A tyrosine on one of the helices of the preprotein translocase subunit SecB, from Eubacteriales, marks the site that this nanobody addresses. Near it lie a strand with backbone groups free to hydrogen-bond and a phenylalanine at the end of the chain. All structures and binding outcomes here come from computation, not from experiment.

Target sequence: MIDLEKTMVREIKYVNKLGDNATINLESSIKYDSNYNKKEQQSLGKVFLKVGDEDGKKDFYLSIEFHGVFHVDEDLEADVVSNETYKLLYPHLQAYVSSVTALSGIPPLRLPSFQ

Starting nanobody: QVQLQESGGGLVMTGGSLRLSCAVSGRTYGLMMMAWFRQAPGKEREFVSGMAILEGTTYSADSVKDRFTISRDKTKNTVYLQMNSLKPEDTAVYYCAAGYEIPFNSFDRPEAYAYWGQGTQVTVSS

This is the structural model for those sequences.
């Protein structure tokens, strides 16, 4: 069993200079890093999300470093832990991004769902 | 860090099928995205199909989405491109590409991928 114990936003950069009625296509990327400590039955997952261009080429930029701390009851291989923890953590990132953007006065930014 | 090796290319008749394989070796931990591109003589490299490998989400160019299927064998670190109903215009060198990020809005651009194989020739005859 893999349980999500805690989530944390370690860093967020957010710039929204879009005017009313702006329409833009935003480039985005996501990276995941997983550090599994089998002896302590813990894993630390780090998701890095980037939307838009850093340094102001676009009127919109969002960058998030999002962490999850997991308890791992099973004797699993590191790649299995990486896959499963990413799947458990991603919906929380989706919710956070949607909320932050909606609360800033724009239609919520919705990250793609898993199949 | 990551080495990609394509195989399975060859000569096939129009309407035929081929399955391409991309074997992944080296630092495979942390790979997030795999894709197939192709390049016909005198043309730029174009996106064929890709996969967000942890999520299993797949993407395909409109020209192939009903005929080509990308898949993965997790136990062998191998990604496949199943090509059905092949046409002469599918003739190209096919390349496997990989990256440590999922480029949600630019997955169809070669620049989004850090690692490339040497390619395998697919020739579709009339």
């Amino acid at each position: 069993m893999i349980d999500l114990e805690k989530t944390m936003v370690r860093e967020i950069k957010y710039v929204n200079k879009l005017g009313d009625n702006a329409t833009i296509n935003l480039e985005s990327s996501i990276k995941y890093d997983s550090n599994y400590n089998k002896k302590e039955q813990q894993s630390l997952g780090k998701v890095f999300l980037k939307v838009g261009d850093e340094d102001g080429k676009k009127d919109f930029y969002l960058s998030i470093e999002f962490h999850g701390v997991f308890h791992v009851d099973e004797d699993l291989e590191a790649d299995v832990v990486s896959n499963e923890t990413y799947k458990l953590l991603y919906p929380h990132l989706q919710a956070y991004v949607s909320s932050v953007t909606a609360l800033s006065g724009i239609p919520p930014l919705r990250l793609p769902s898993f199949q | 860090q990551v080495q990609l090796q394509e195989s399975g290319g060859g000569l096939v008749m129009t309407g035929g099928s081929l399955r391409l394989s991309c074997a992944v070796s080296g630092r495979t931990y942390g790979l997030m995205m795999m894709a197939w591109f192709r390049q016909a003589p005198g043309k730029e490299r174009e996106f064929v199909s890709g996969m967000a490998i942890l999520e299993g989400t797949t993407y395909s160019a409109d020209s192939v989405k009903d005929r080509f299927t990308i898949s993965r064998d997790k136990t062998k670190n191998t990604v496949y491109l199943q090509m059905n109903s092949l046409k002469p215009e599918d003739t190209a060198v096919y390349y496997c590409a990989a990256g440590y990020e999922i480029p949600f809005n630019s997955f169809d651009r070669p620049e989004a991928y850090a690692y490339w194989g040497q390619g395998t020739q697919v020739t579709v005859s009339s």

Residues are numbered sequentially along each chain, without an antibody numbering scheme. The tyrosine is target Y86, contacted at the start by binder M32 in CDR1 and by L54 and E55 in CDR2. In CDR3, binder I102 and F104 pair backbone to backbone with target I30 and S28 along the strand. Every substitution is in the binder, and each mutant is made from and compared with the working design, the best one so far.

## Mutant 1: Y29L, I102V, N105T

Combining Y29L, I102V and N105T gives a far poorer predicted binder. Originally, binder Y29 in CDR1 hydrogen-bonds to the backbone of target S34, while in CDR3 I102 rests on target I30 and N105 hydrogen-bonds to target S28. The mutant has no reliable placement on the target. Smaller side chains may loosen the hold along the strand, but no single substitution can be blamed.

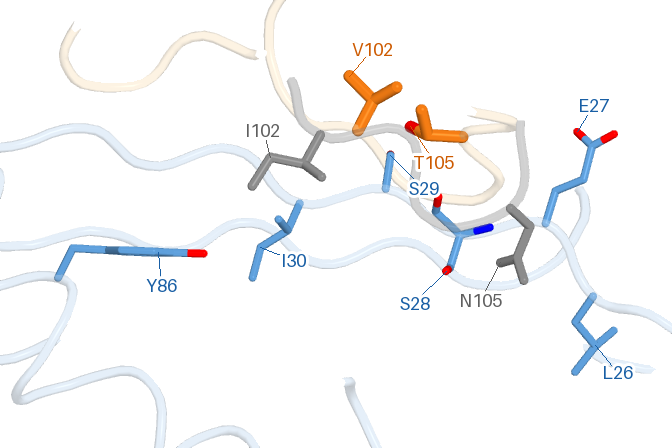
I102V and N105T are overlaid on the earlier pose near target E27, S28 and I30, with old side chains gray, new ones orange and target residues blue. Dashes in these pictures mark polar contacts in a single prediction; the description keeps to bonds found in a majority of the models.

## Mutant 2: I53V

I53V underperforms by a wide margin in silico. Binder I53, in CDR2, makes no lasting contact with the target, yet removing one methylene group leaves the binding mode uncertain. The contacts do not explain this, although isoleucine might support the shape of the loop.

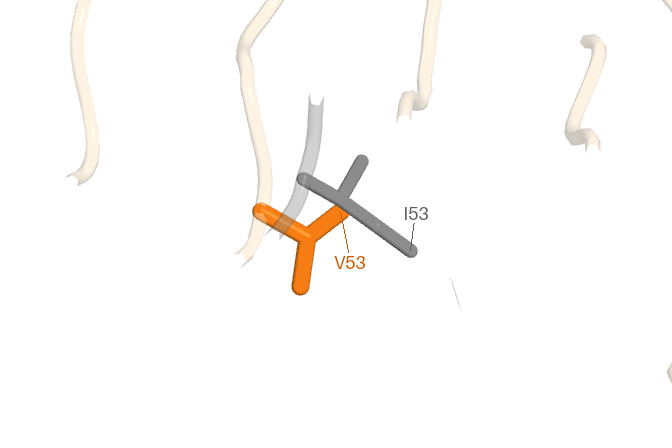
I53V is shown with no target residue near enough to be drawn.

## Mutant 3: E55W, Y100E

With E55W and Y100E, the nanobody is predicted to bind worse. Binder E55 normally hydrogen-bonds to target Y86 and lies against target F114, while binder Y100 in CDR3 only grazes target I30 and K31. The mutant cannot be positioned with confidence, so what the new side chains do is unknown.

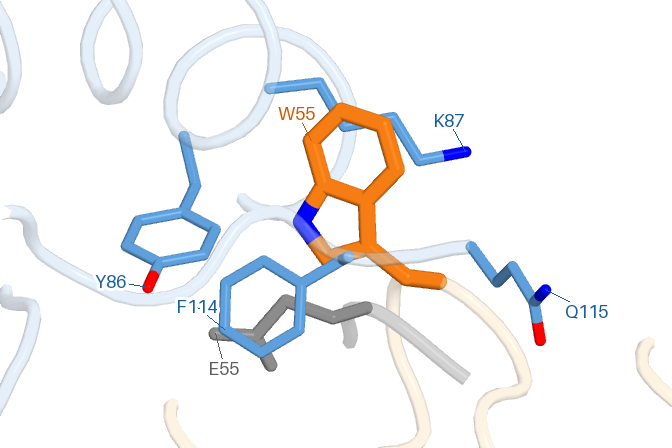
E55W is shown beside target Y86, K87, F114 and Q115.

## Mutant 4: E55W

E55W alone also underperforms in silico, again without a dependable pose. Tryptophan cannot accept a hydrogen bond from target Y86 as glutamate can, and its bulk may be hard to accommodate in CDR2 as the loop now stands.

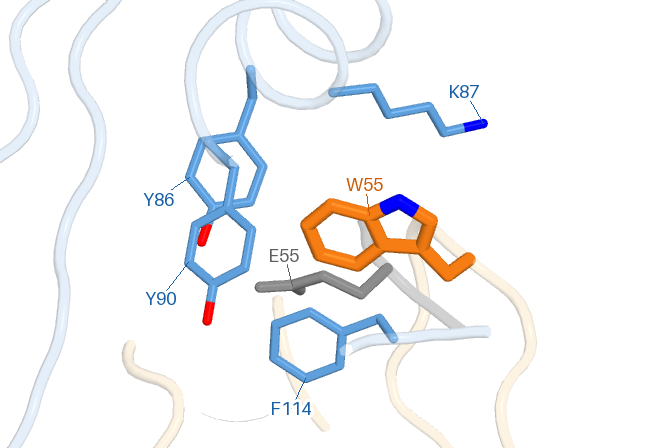
E55W appears with target Y86, K87, Y90 and F114.

## Mutant 5: M32V, E55F, E101D

The set M32V, E55F and E101D is predicted to bind much worse. In the working design, binder M32 lies against target Y32 and Y86, and binder E55 and E101 hydrogen-bond to target Y86 and S29, respectively. No convincing complex emerges for the mutant. Valine and aspartate have less reach, and phenylalanine lacks a polar group, so any of the changes could contribute.

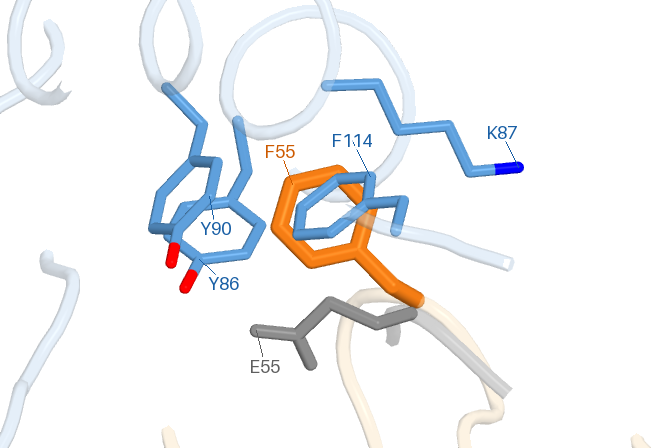
E55F is overlaid on the earlier pose near target Y86, K87, Y90 and F114.

## Mutant 6: I102S

I102S makes a poorer predicted binder. Binder I102 meets target I30 through both backbone and side chain. Serine could in principle keep the backbone hydrogen bond, yet the placement becomes uncertain, which suggests that the nonpolar contact matters too. The starting sequence remains the working design.

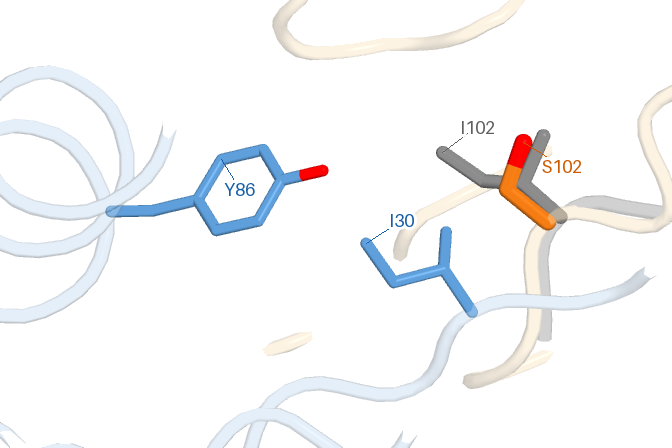
I102S is drawn next to target I30 and Y86.

## Mutant 7: L54A, E55W, F107Y

Together, L54A, E55W and F107Y far outperform the working design in silico, and all are carried forward. Binder W55 gives up the hydrogen bond to target Y86 but nestles among target Y86, K87, Y90 and F114, a largely aromatic patch suited to a broad ring. Binder A54 keeps leucine's contacts with target N83 and Y86 and adds K87. Binder position 107, in CDR3, has no persistent contact before or after. Meanwhile, binder Y29 trades its hydrogen bond to target S34 for contact with target D79.

Since E55W alone is unfavorable, its context evidently matters. A plausible reading is that alanine makes room for tryptophan, although an indirect effect of F107Y cannot be excluded.

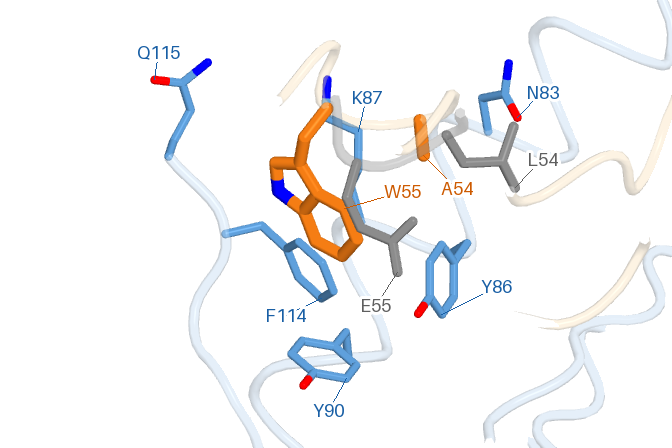
E55W and L54A are shown with target N83, Y86, K87, Y90 and F114.

## Mutant 8: W55D, T58L, F104W

The mutant carrying W55D, T58L and F104W is predicted to bind worse. Binder D55 still touches target K87 and F114 but loses Y86 and Y90, and binder L58 in CDR2 merely brushes target Q115. Binder W104 keeps the backbone bond to target S28 and reaches target L49 and Y90 while leaving F114. Losing the ring at position 55 is a likely cost, but the effects cannot be separated.

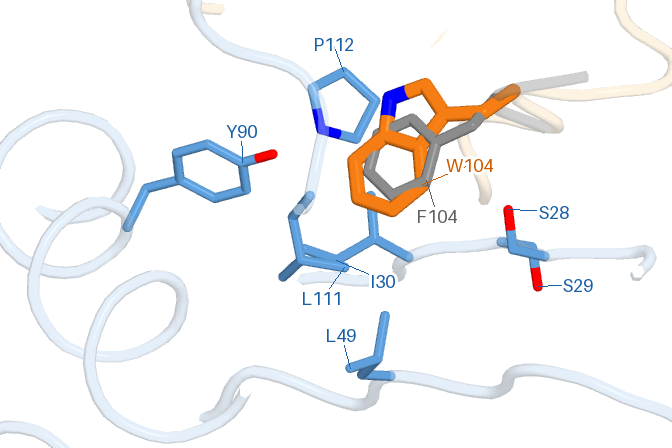
F104W is drawn among target S28, I30, L49, Y90 and P112.

## Mutant 9: Y59W, F104A

Y59W with F104A yields a much poorer predicted binder. Binder F104 spans target S28, I30, P112 and F114, whereas alanine touches only P112 and loses the backbone bond to S28. In CDR2, binder W59 meets target F114 more fully than tyrosine does. The probable problem is the missing ring at 104, which may hold CDR3 in place for strand pairing, though this substitution is not tested alone.

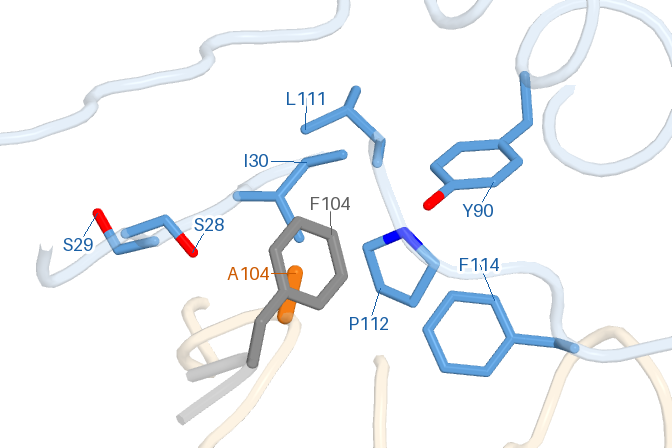
F104A appears with target S28, I30, P112 and F114.

## Mutant 10: A54T, T57L

Pairing A54T with T57L gives a mutant that greatly underperforms in silico. Binder A54 sits against target N83, Y86 and K87, and binder T57 hydrogen-bonds to the backbone of target Q115. Threonine at 54 may crowd the helix, and leucine at 57 has no hydroxyl to offer. Without a trustworthy model of the complex, both ideas remain conjecture.

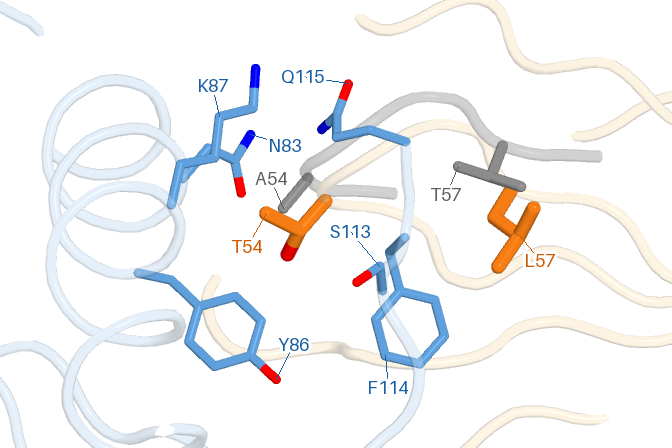
A54T and T57L are shown near target N83, Y86, K87, F114 and Q115.

## Mutant 11: I102F

I102F is predicted to bind better and joins the working design. Like isoleucine, binder F102 pairs with the backbone of target I30 and contacts target I30 and F114, so the larger ring presumably fills the same nonpolar space more completely. Binder F104 shifts, gaining target S29 and L49 but losing F114 and its backbone bond to S28. That bond is therefore not essential to a favorable prediction.

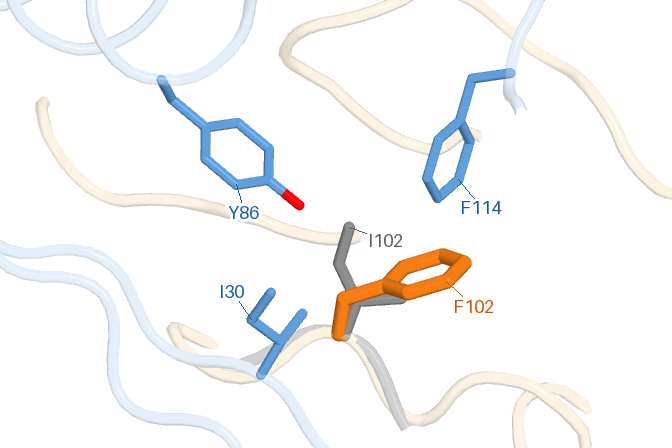
I102F is drawn with target I30, Y86 and F114.

## Mutant 12: M32F

M32F produces a far poorer predicted binder. Binder M32 now touches target I30, Y32 and Y86, and phenylalanine exchanges the Y32 contact for one with target F114. Binder F104 regains its backbone bond to target S28. These modest shifts hardly explain so large a drop, but a flexible methionine may fit where a rigid ring cannot.

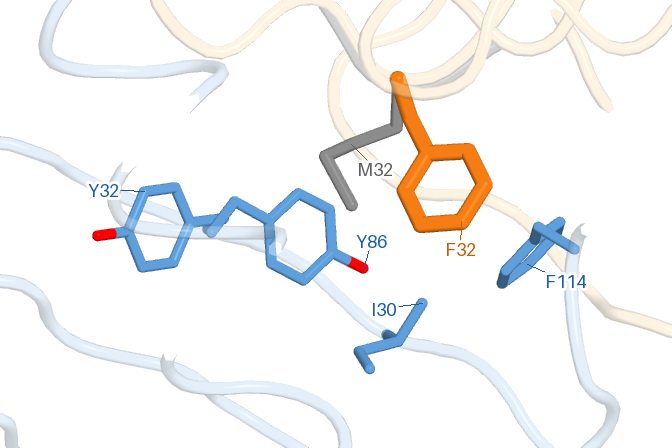
M32F is shown among target I30, Y32, Y86 and F114.

## Mutant 13: G30N, P103H

G30N plus P103H outperforms the working design in silico, and both are kept. Binder G30 in CDR1 only skims target Y32 and S82. Asparagine lies against target Y32 and D33 and hydrogen-bonds to target S82 and the backbone of S34, linking helix and strand. In CDR3, binder H103 rests on target S29, which proline scarcely reaches.

Binder F104 also recovers its backbone bond to target S28, and binder T57 bonds to the backbone of target F114, while binder R109 loses its salt bridge to target E27. Either substitution, or both, could account for the gain.

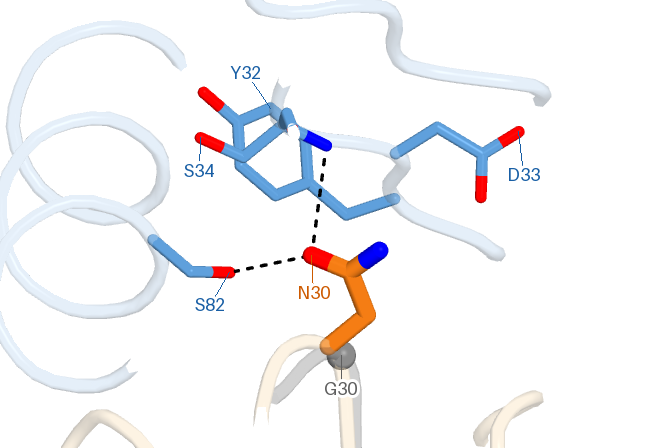
G30N appears beside target Y32, D33, S34 and S82.

## Mutant 14: F102E

F102E is predicted to bind worse. Binder E102 keeps the backbone bond to target I30 and adds a hydrogen bond to target Y86, but the packing against target I30 and F114 disappears. Binder M32 and A52 lose nonpolar contacts as well. As with serine earlier, a polar side chain seems ill suited to this hydrophobic spot, even when it finds a partner.

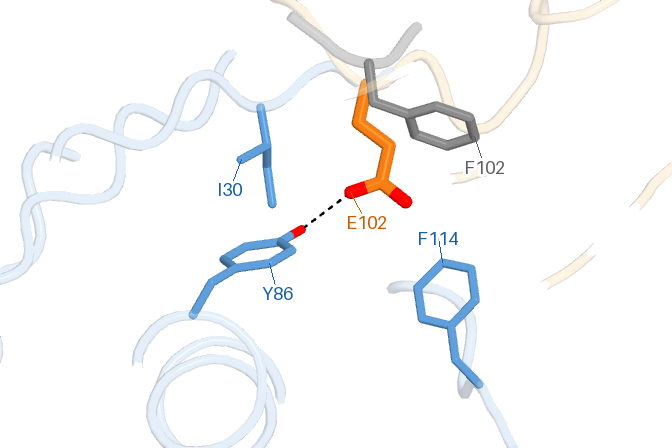
F102E is shown next to target I30, Y86 and F114.

## Mutant 15: N30W

N30W underperforms in silico. Binder W30 still contacts target D33 and hydrogen-bonds to the backbone of target S34, but it loses target Y32 and the bond to S82. Farther along the strand, binder E101 lets go of target S29. The compact amide of asparagine appears better shaped to bridge strand and helix.

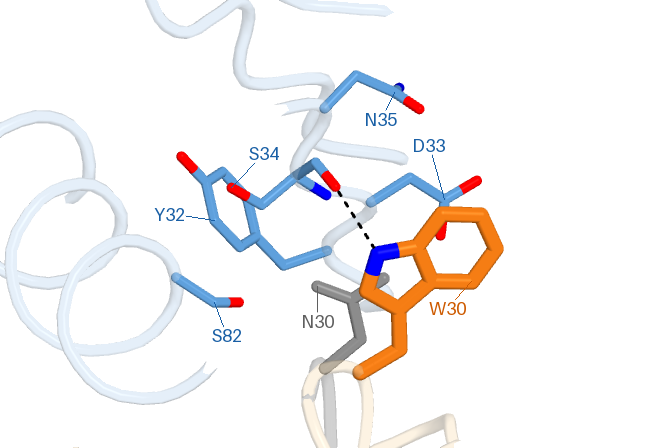
N30W is drawn near target Y32, D33, S34 and S82.

## Mutant 16: N30R, Y59F, F102W

N30R, Y59F and F102W together make a much poorer predicted binder. Binder R30 forms a salt bridge with target D33 but forfeits asparagine's hydrogen bonds. Binder F59 loses a faint contact with target F114, while binder W102 retains phenylalanine's partners, target I30 and F114. The change at position 30 is the most visible suspect, though excess bulk at 102 could also contribute.

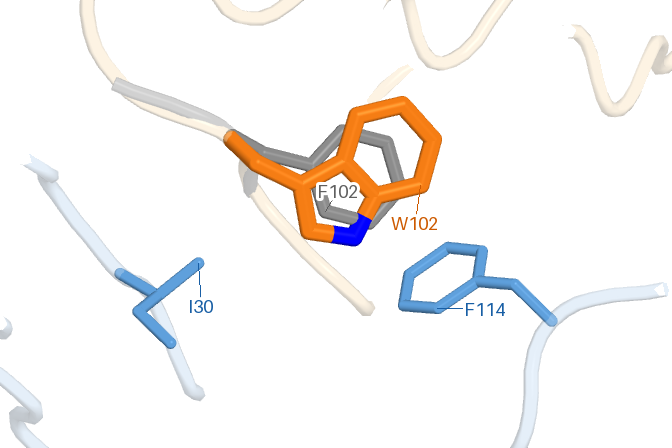
F102W is shown with target I30 and F114.

## What the target asks of a binder

The best design overall is mutant 13, which carries G30N, L54A, E55W, I102F, P103H and F107Y. It is predicted to bind far better than the starting nanobody, and its interface is modelled with confidence.

Final sequence: QVQLQESGGGLVMTGGSLRLSCAVSGRTYNLMMMAWFRQAPGKEREFVSGMAIAWGTTYSADSVKDRFTISRDKTKNTVYLQMNSLKPEDTAVYYCAAGYEFHFNSYDRPEAYAYWGQGTQVTVSS

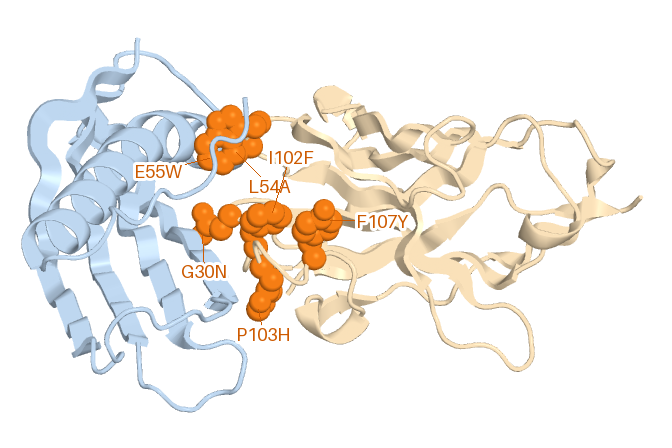
The whole final complex is shown with the target pale blue, the binder pale orange and the side chains that differ from the start as orange spheres.

The predictions favor a CDR3 that pairs with the target strand at S28 and I30 and covers the nonpolar surface around target I30, P112 and F114, with phenylalanines at binder positions 102 and 104. In CDR2 they favor tryptophan at 55 against target Y86, K87, Y90 and F114, a benefit seen only alongside the small A54 and Y107 of the binder. In CDR1 they favor flexible methionine at 32 and asparagine at 30, which hydrogen-bonds to target S34 and S82. Histidine at binder 103 accompanies that asparagine, though its own contribution is untested.

Among binder substitutions, the predictions disfavor polar residues at 102, bulky rings at 30 or 32, and shortening I53. Evidence from combined substitutions also argues against removing the ring at 55 or 104, enlarging 54 or losing the hydroxyl at 57. At this site, the models tend to prefer close nonpolar packing and well-placed neutral hydrogen bonds over a new charged contact gained at their expense.